Designing a nanobody against a BrnT family toxin

The target is a bacterial BrnT family toxin: MLSFAWDDRKAAANLAKHGVGFTEATEAFHDPYGVELIDDRFDYGEDRFIIIAMARNRCLTVAYAESNDAVRLISARPSTRTEQDAYFKAQG

The starting nanobody, numbered sequentially along its chain, is: QVQLQESGGGLVQAGGSLRLSCAASGGTDSIRVMGWFRQAPGKEREFVAASLRVDGYTYYADSVRGRFTISRDNAKNTVYLEMNSLKPEDTAVYYCAAKERWTLNWGRPGSYDFWGQGTQVTVSS

Predicted complex (target, then binder):
């Protein structure tokens, strides 16, 4: 069974920096209309992805990596205006 | 390659129940989302329900929420749609669909990689 995973210290740092907990960030994956970008800006040694999606009542930008047994959260933050515009434009 | 086969459709009176099955075979380890869609004559294929592999989250279209339940039998690689309190408006061909990526518009049919052939559900009044 595939599950969410993260480093607890990175989750705490992310919450302190961005005001977004990783438990809230998992709710972005529940948005059926989330927009995904492949993060190929750098060779990370793994495949990385970015989702822009609604979680609760706000738009989040969540970076993650994927393996056969985990979706590993890397960072999460409120989306920028440009990212929000991209999300709503994709709705159509 | 993943293959999907629906079954369980049929004719039922309004207020009745049906259970649809979707058996998956071939490379199923890559599947991240399974969903049900439906298409009535002259209409576009519309979202009904989905189940996410990552945490078992289930999501329903407003028109079926509270009446339909999506579930999974991992031992059989089978996903189900239990349909209760059926209405004539639920009459459609029901399609099972699967996708390999979590987050790319899983509420929209165009994002799904694999489709079954469909099973007819007819609800008479």
């Amino acid at each position: 069974m595939l599950s969410f995973a993260w480093d607890d210290r990175k989750a705490a740092a992310n919450l302190a920096k961005h005001g977004v907990g990783f438990t809230e960030a998992t709710e972005a994956f529940h948005d059926p209309y989330g927009v995904e970008l492949i993060d190929d800006r750098f060779d990370y040694g793994e495949d990385r992805f970015i989702i822009i999606a609604m979680a609760r009542n706000r738009c989040l930008t969540v970076a993650y990596a994927e393996s056969n047994d985990a979706v590993r959260l890397i960072s999460a933050r409120p989306s920028t205006r440009t990212e929000q515009d991209a999300y709503f434009k994709a709705q159509g | 390659q993943v293959q999907l086969q629906e079954s369980g459709g049929g004719l039922v009176q309004a207020g009745g129940s049906l259970r649809l099955s979707c058996a998956a075979s071939g490379g199923t380890d890559s599947i991240r989302v399974m969903g049900w869609f439906r298409q009535a004559p002259g209409k576009e294929r519309e979202f009904v329900a989905a189940s996410l592999r990552v945490d078992g989250y289930t999501y329903y279209a407003d028109s079926v929420r509270g009446r339909f339940t999506i579930s999974r039998d991992n031992a059989k690689n089978t996903v189900y749609l239990e349909m209760n309190s059926l209405k004539p408006e639920d009459t459609a061909v029901y399609y099972c669909a699967a996708k390999e990526r979590w987050t790319l518009n899983w509420g929209r049919p165009g994002s799904y990689d694999f489709w079954g052939q469909g099973t007819q559900v007819t609800v008479s009044s």

All structures and effects on binding described here are computed predictions, not measurements.

Problem: Is the mutant with W to F at binder position 106 predicted to bind less or more avidly than the starting design?

Solution: Much less avidly. In CDR3, W106 lies against the target's H30, D31 and P32 and hydrogen-bonds to the backbone from F29 to P32. F is smaller and lacks the ring NH, which may matter in this setting, but the mutant has no reliable placement to inspect. W106 stays.

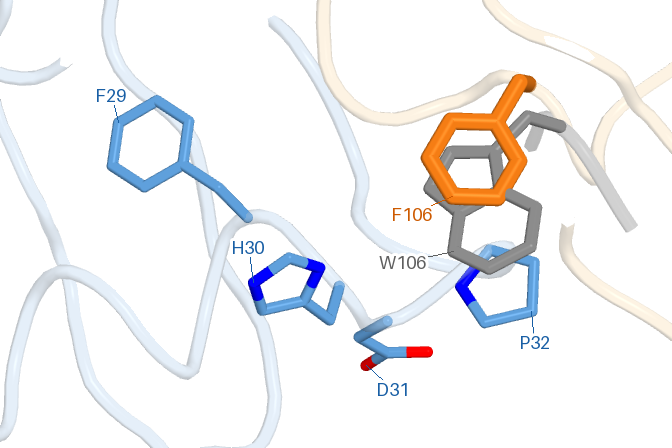
W to F at position 106 beside target F29, H30, D31 and P32, with the old side chain gray, the new one orange and target residues blue. Dashes in these pictures mark polar contacts in a single prediction; only those that persist from model to model count as bonds in the text.

Problem: True or false: R to F at binder position 108 would boost predicted affinity.

Solution: False; it stays about level. R108, in CDR3, rests on the target's Y33 and hydrogen-bonds to Q91. F keeps the Y33 contact but cannot make that bond, and the binder's W106 loses its bond to target F29. Both bonds seem dispensable here. With no clear gain, R108 remains.

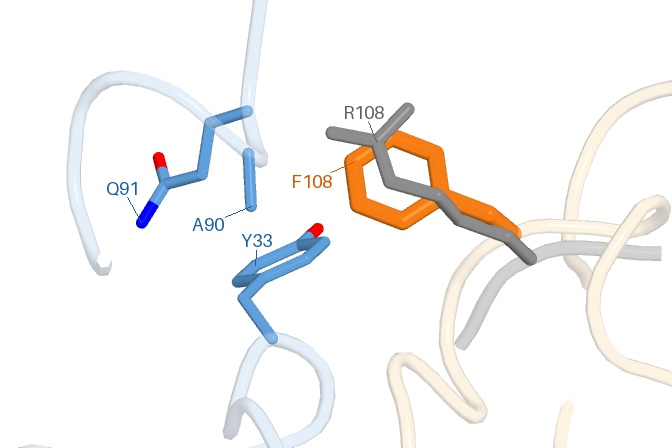
R to F at position 108, with target Y33, A90 and Q91.

Problem: Tell me whether L to S at binder position 104 leaves predicted binding better or worse than the running best.

Solution: Far better. L104, in CDR3, presses a greasy side chain against the target's acidic E36. S hydrogen-bonds to E36 and also touches I51, so a small polar residue probably suits this spot. The binder's W102 gains contacts with target E36 and F49, while its R101 loses a salt bridge to E36. This mutant becomes the running best.

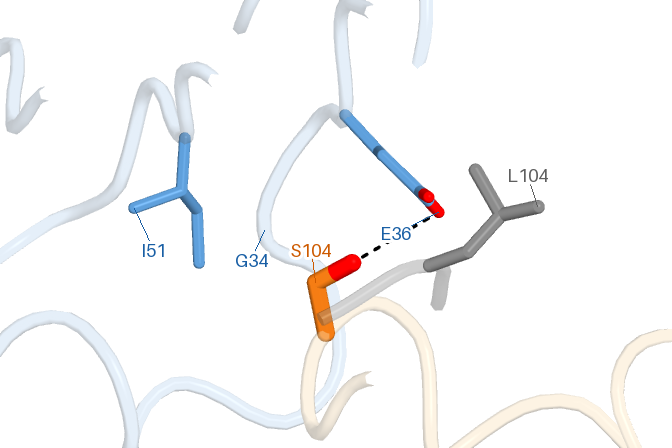
L to S at position 104, with target G34, E36 and I51.

Problem: If we make V to A at binder position 54 and G to A at position 107, do we lose predicted affinity?

Solution: Yes, it falls steeply. V54, in CDR2, nestles among the target's L2, S3, F4 and V71, while G107, in CDR3, shares a backbone hydrogen bond with target P32. The mutant cannot be placed reliably. Less hydrophobic contact or a stiffer loop could be responsible, and we cannot separate the two. Neither substitution is kept.

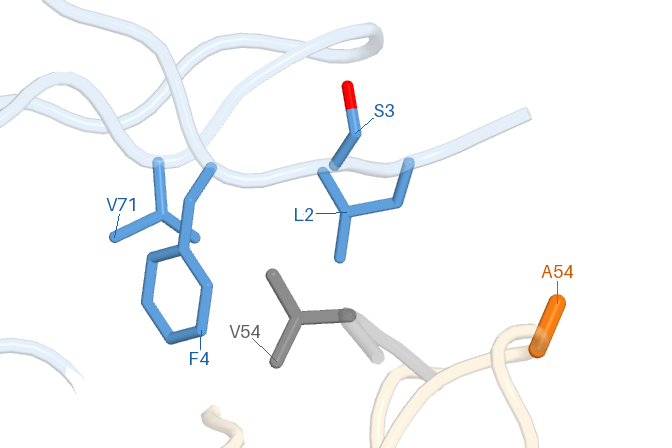
V to A at position 54, laid onto the earlier design's pose, with target L2, S3, F4 and V71.

Problem: Does G to Y at binder position 107 render the binder less effective in the prediction?

Solution: Yes, less effective. Y leans on the target's P32 and Y33, but the backbone bond from G107 to P32 disappears, and the binder's W102 trades target E36 and F49 for F29 and Y64. Glycine may allow a close backbone approach that added ring contact cannot replace. G107 stays.

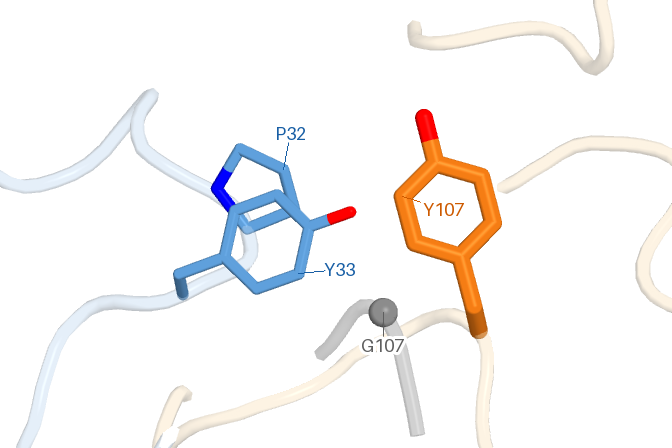
G to Y at position 107, with target P32 and Y33.

Problem: May I ask whether the mutant with V to S at binder position 54 and G to F at position 107 is expected to bind less or more avidly than the running best?

Solution: Much less avidly. No dependable binding arrangement emerges. S offers a hydroxyl to the largely hydrophobic target patch that V54 fills, and F adds bulk where G107 meets the target's P32. Either could hurt, and both are discarded.

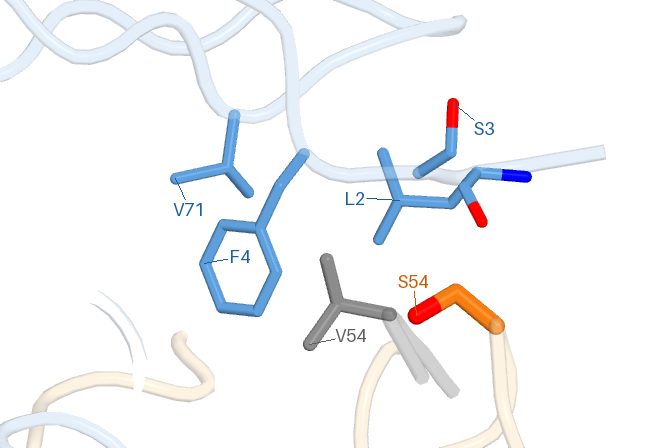
V to S at position 54, laid onto the earlier design's pose, with target L2, S3, F4 and V71.

Problem: True or false: R to L at binder position 53 would raise computed affinity.

Solution: False; it goes down. Both side chains touch the target's L2 from CDR2, so the local contact does not explain the drop. Elsewhere, the binder's R32 leaves target L2 and its W102 moves from target E36 toward E66 and V71, which suggests an indirect effect. The substitution is dropped.

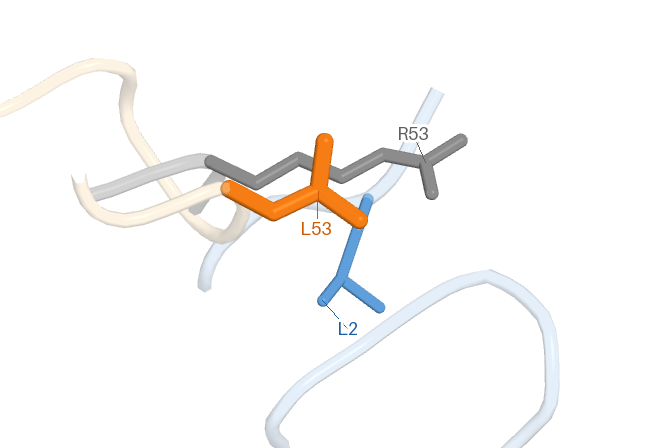
R to L at position 53, with target L2.

Problem: Tell me whether W to M at binder position 102 improves or worsens predicted binding.

Solution: It improves it. W102, in CDR3, hydrogen-bonds to the target's E36 and touches I38 and F49. M gives up that bond and I38 but stays against E36 and F49. The binder's K99 gains a salt bridge to target E36, and its T103 gains hydrogen bonds to E66. A slimmer, flexible side chain may let the loop settle. This is the new running best.

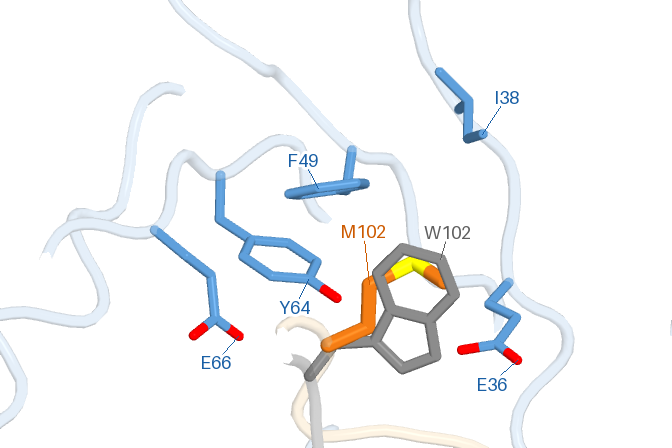
W to M at position 102, with target E36, I38, F49, Y64 and E66.

Problem: If we make D to S at binder position 55 and S to T at position 111, does predicted affinity suffer?

Solution: Yes, severely. D55, in CDR2, touches the target's F4 and hydrogen-bonds to H30, whereas S111, in CDR3, has no lasting target contact. Losing the carboxylate is the more obvious suspect, but the substitutions come together and the mutant's placement is uncertain. Neither is kept.

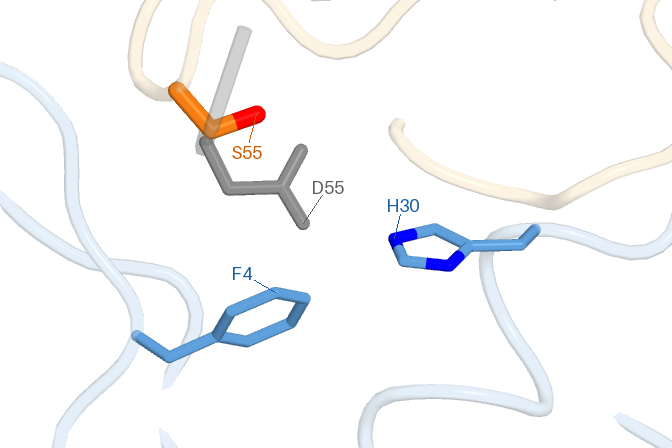
D to S at position 55, laid onto the earlier design's pose, with target F4 and H30.

Problem: Does V to L at binder position 54 make the binder less effective, as modelled?

Solution: Yes, less effective. L retains the contacts of V54 with target L2, S3, F4 and V71 and reaches F29 too. However, the binder's R32 loses its bond to target S67, its K99 loses the E36 salt bridge, and its M102 leaves F49. The longer side chain may push the other loops out of position. V54 stays.

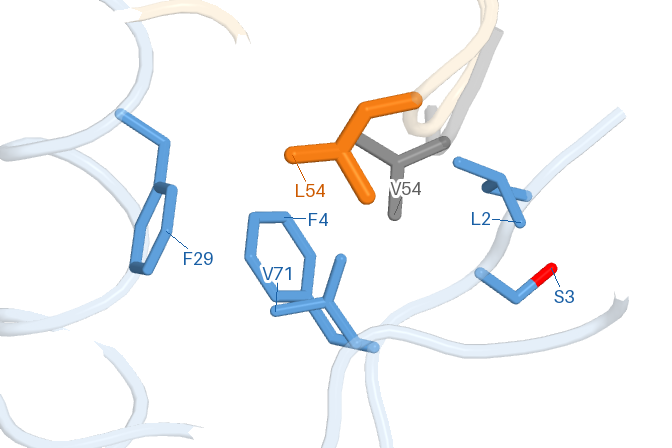
V to L at position 54, with target L2, S3, F4, F29 and V71.

Problem: Would you expect the mutant with R to N at binder position 108 to bind less or more avidly than the running best?

Solution: About equally avidly, by prediction. R108 now rests on target Y33 and hydrogen-bonds to Q91 and the backbone of Y33 and A90. The shorter N only grazes P32 and Y33, while the binder's N105 gains a backbone bond to target G34. Position 108 again seems tolerant, and R is retained.

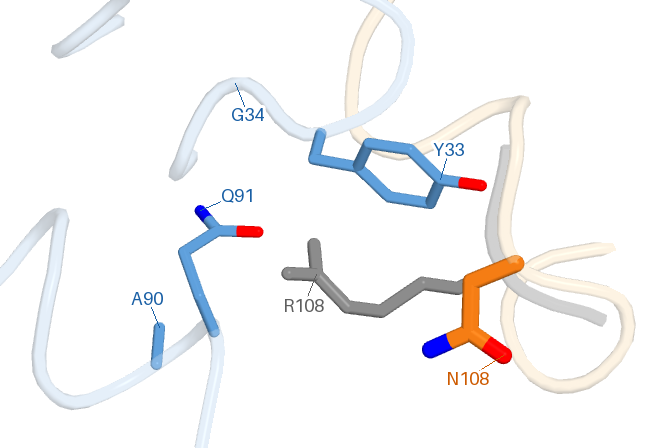
R to N at position 108, with target Y33, G34, A90 and Q91.

Problem: True or false: L to F at binder position 52 would strengthen predicted binding.

Solution: False; it weakens greatly. L52, in CDR2, only skims the target's F29 and H30, and F skims just F29. Yet the binder's K99 loses its salt bridge to target E36, and its M102 leaves E36 and F49 for F29. The ring may disturb how CDR3 sits. L52 stays.

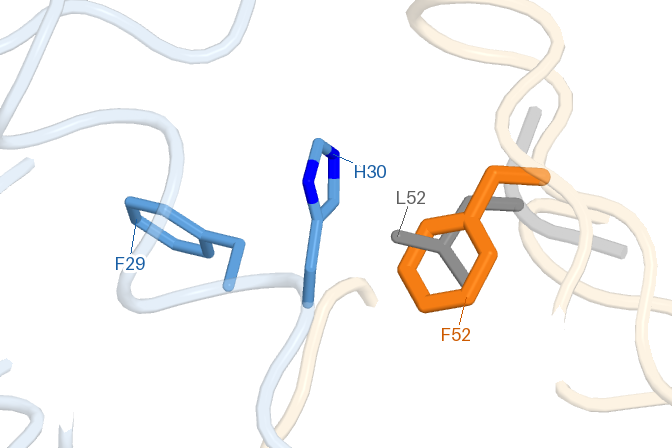
L to F at position 52, with target F29 and H30.

Problem: Tell me whether R to E at binder position 32 leaves predicted binding better or worse.

Solution: Far worse. R32, in CDR1, forms a salt bridge with the target's E66, hydrogen-bonds to the S67 backbone and touches L2. The mutant finds no convincing position on the target, plausibly because the reversed charge repels E66. R32 stays.

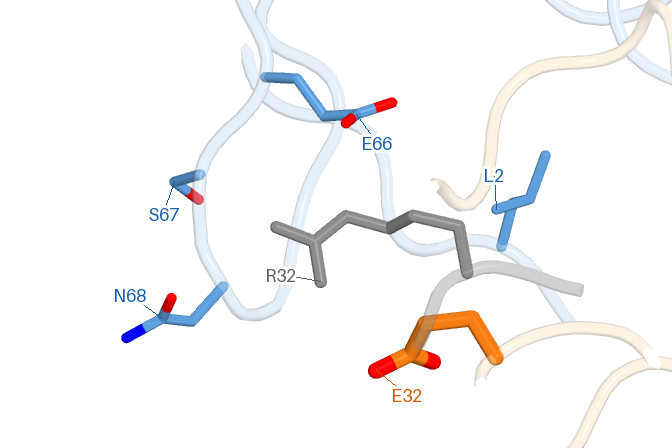
R to E at position 32, with target L2, E66, S67 and N68.

Problem: If we make R to F at binder position 53 and T to G at position 103, do we lose computed affinity?

Solution: No, we gain it. F53 only brushes the target's L2, on which R53 rested. In CDR3, T103 touches target F29 and hydrogen-bonds to E66, whereas G103 makes a backbone bond to Y64. The binder's R101 gains target F49 and a salt bridge to E36, as its M102 leaves both and its S104 loses the E36 bond. Glycine may let the loop reseat, but neither substitution can take sole credit. Both enter the running best.

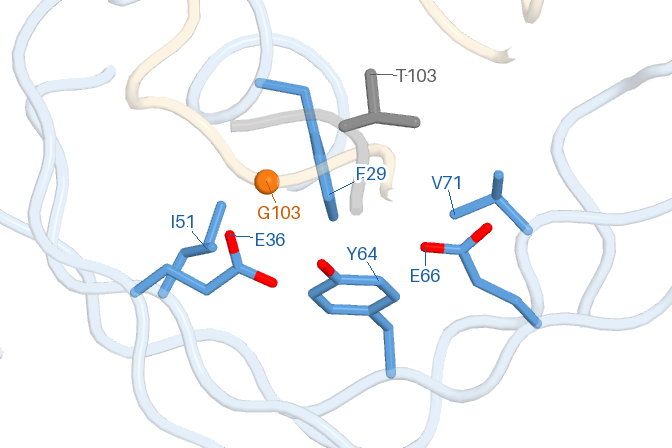
T to G at position 103, with target F29, E36, I51, Y64, E66 and V71.

Problem: Does W to F at binder position 106, made in this running best, reduce predicted effectiveness?

Solution: No; it is about equally effective. F loses the hydrogen bond to target F29 but keeps the contacts with H30, D31 and P32, including the P32 backbone bond. The same substitution is very costly in the starting design, so perhaps the remodelled CDR3 depends less on tryptophan. W106 is retained.

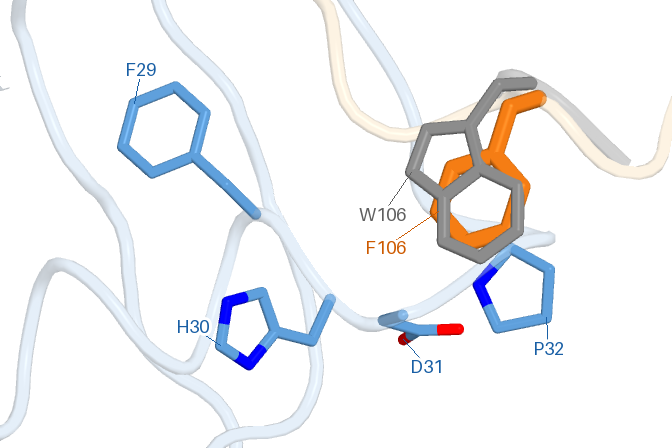
W to F at position 106, with target F29, H30, D31 and P32.

Problem: May I ask whether the mutant with D to R at binder position 29 is predicted to bind less or more avidly than the running best?

Solution: About equally avidly. D29, in CDR1, has only a glancing contact with the target's N68, while R forms a salt bridge with D69. A charge pair at the rim may gain little because water competes for both partners. It is not carried forward.

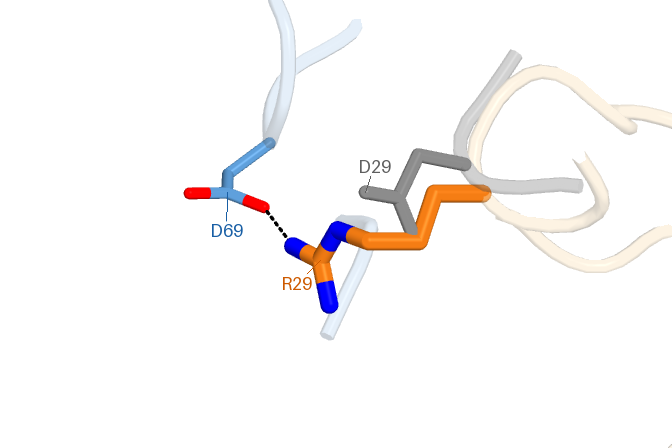
D to R at position 29, with target D69.

Problem: True or false: M to W at binder position 102 would boost predicted affinity.

Solution: False; it drops sharply. M102 now lies against the target's F29 and V71, with a backbone bond to E66. W keeps V71 and that bond, leaves F29, and adds contacts with L2, Y64 and E66. But the binder's R32 loses target L2 and S67, and its R101 no longer lies against E36. The bulky ring probably displaces its neighbours. M102 stays.

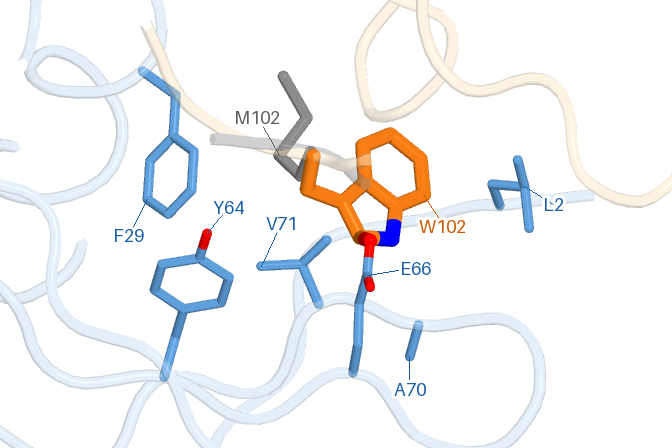
M to W at position 102, with target L2, F29, Y64, E66, A70 and V71.

The overall best carries R to F at position 53, W to M at position 102, T to G at position 103 and L to S at position 104, and is predicted to bind far better than the start. Its sequence is: QVQLQESGGGLVQAGGSLRLSCAASGGTDSIRVMGWFRQAPGKEREFVAASLFVDGYTYYADSVRGRFTISRDNAKNTVYLEMNSLKPEDTAVYYCAAKERMGSNWGRPGSYDFWGQGTQVTVSS

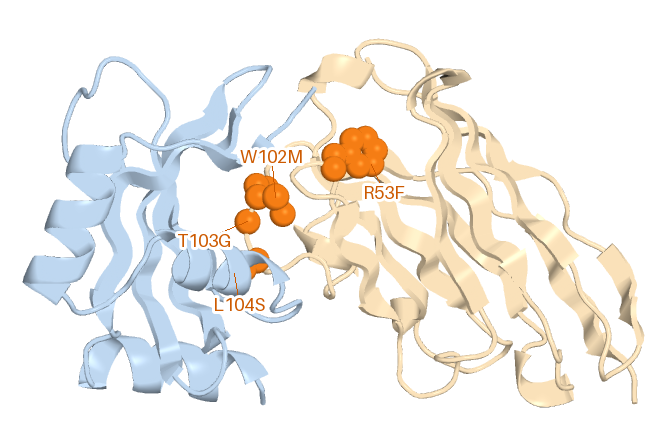
The final complex, with the target pale blue, the binder pale orange and side chains that differ from the start as orange spheres.

The predictions favor a binder that answers the target's acidic E66 and E36 with positive residues, here R32 and R101, and fills the patch around target L2, F4 and V71 with a compact V54. The binder's D55, Y57 and Y59 meet target H30 and P32, though none is tested alone. In CDR3, the favored pattern is a flexible hydrophobic M102 and a small polar S104, with G103 supported only alongside F53. An aromatic residue at 106 and glycine at 107 hold the backbone close to target P32. Binder positions 29 and 108 tolerate the changes tried.

The predictions disfavor a negative charge at binder position 32, leucine at 53 or 104, and extra bulk at 52, 54, 102 or 107. Against this target, a larger side chain that adds contacts often appears to cost its neighbours more than it gains.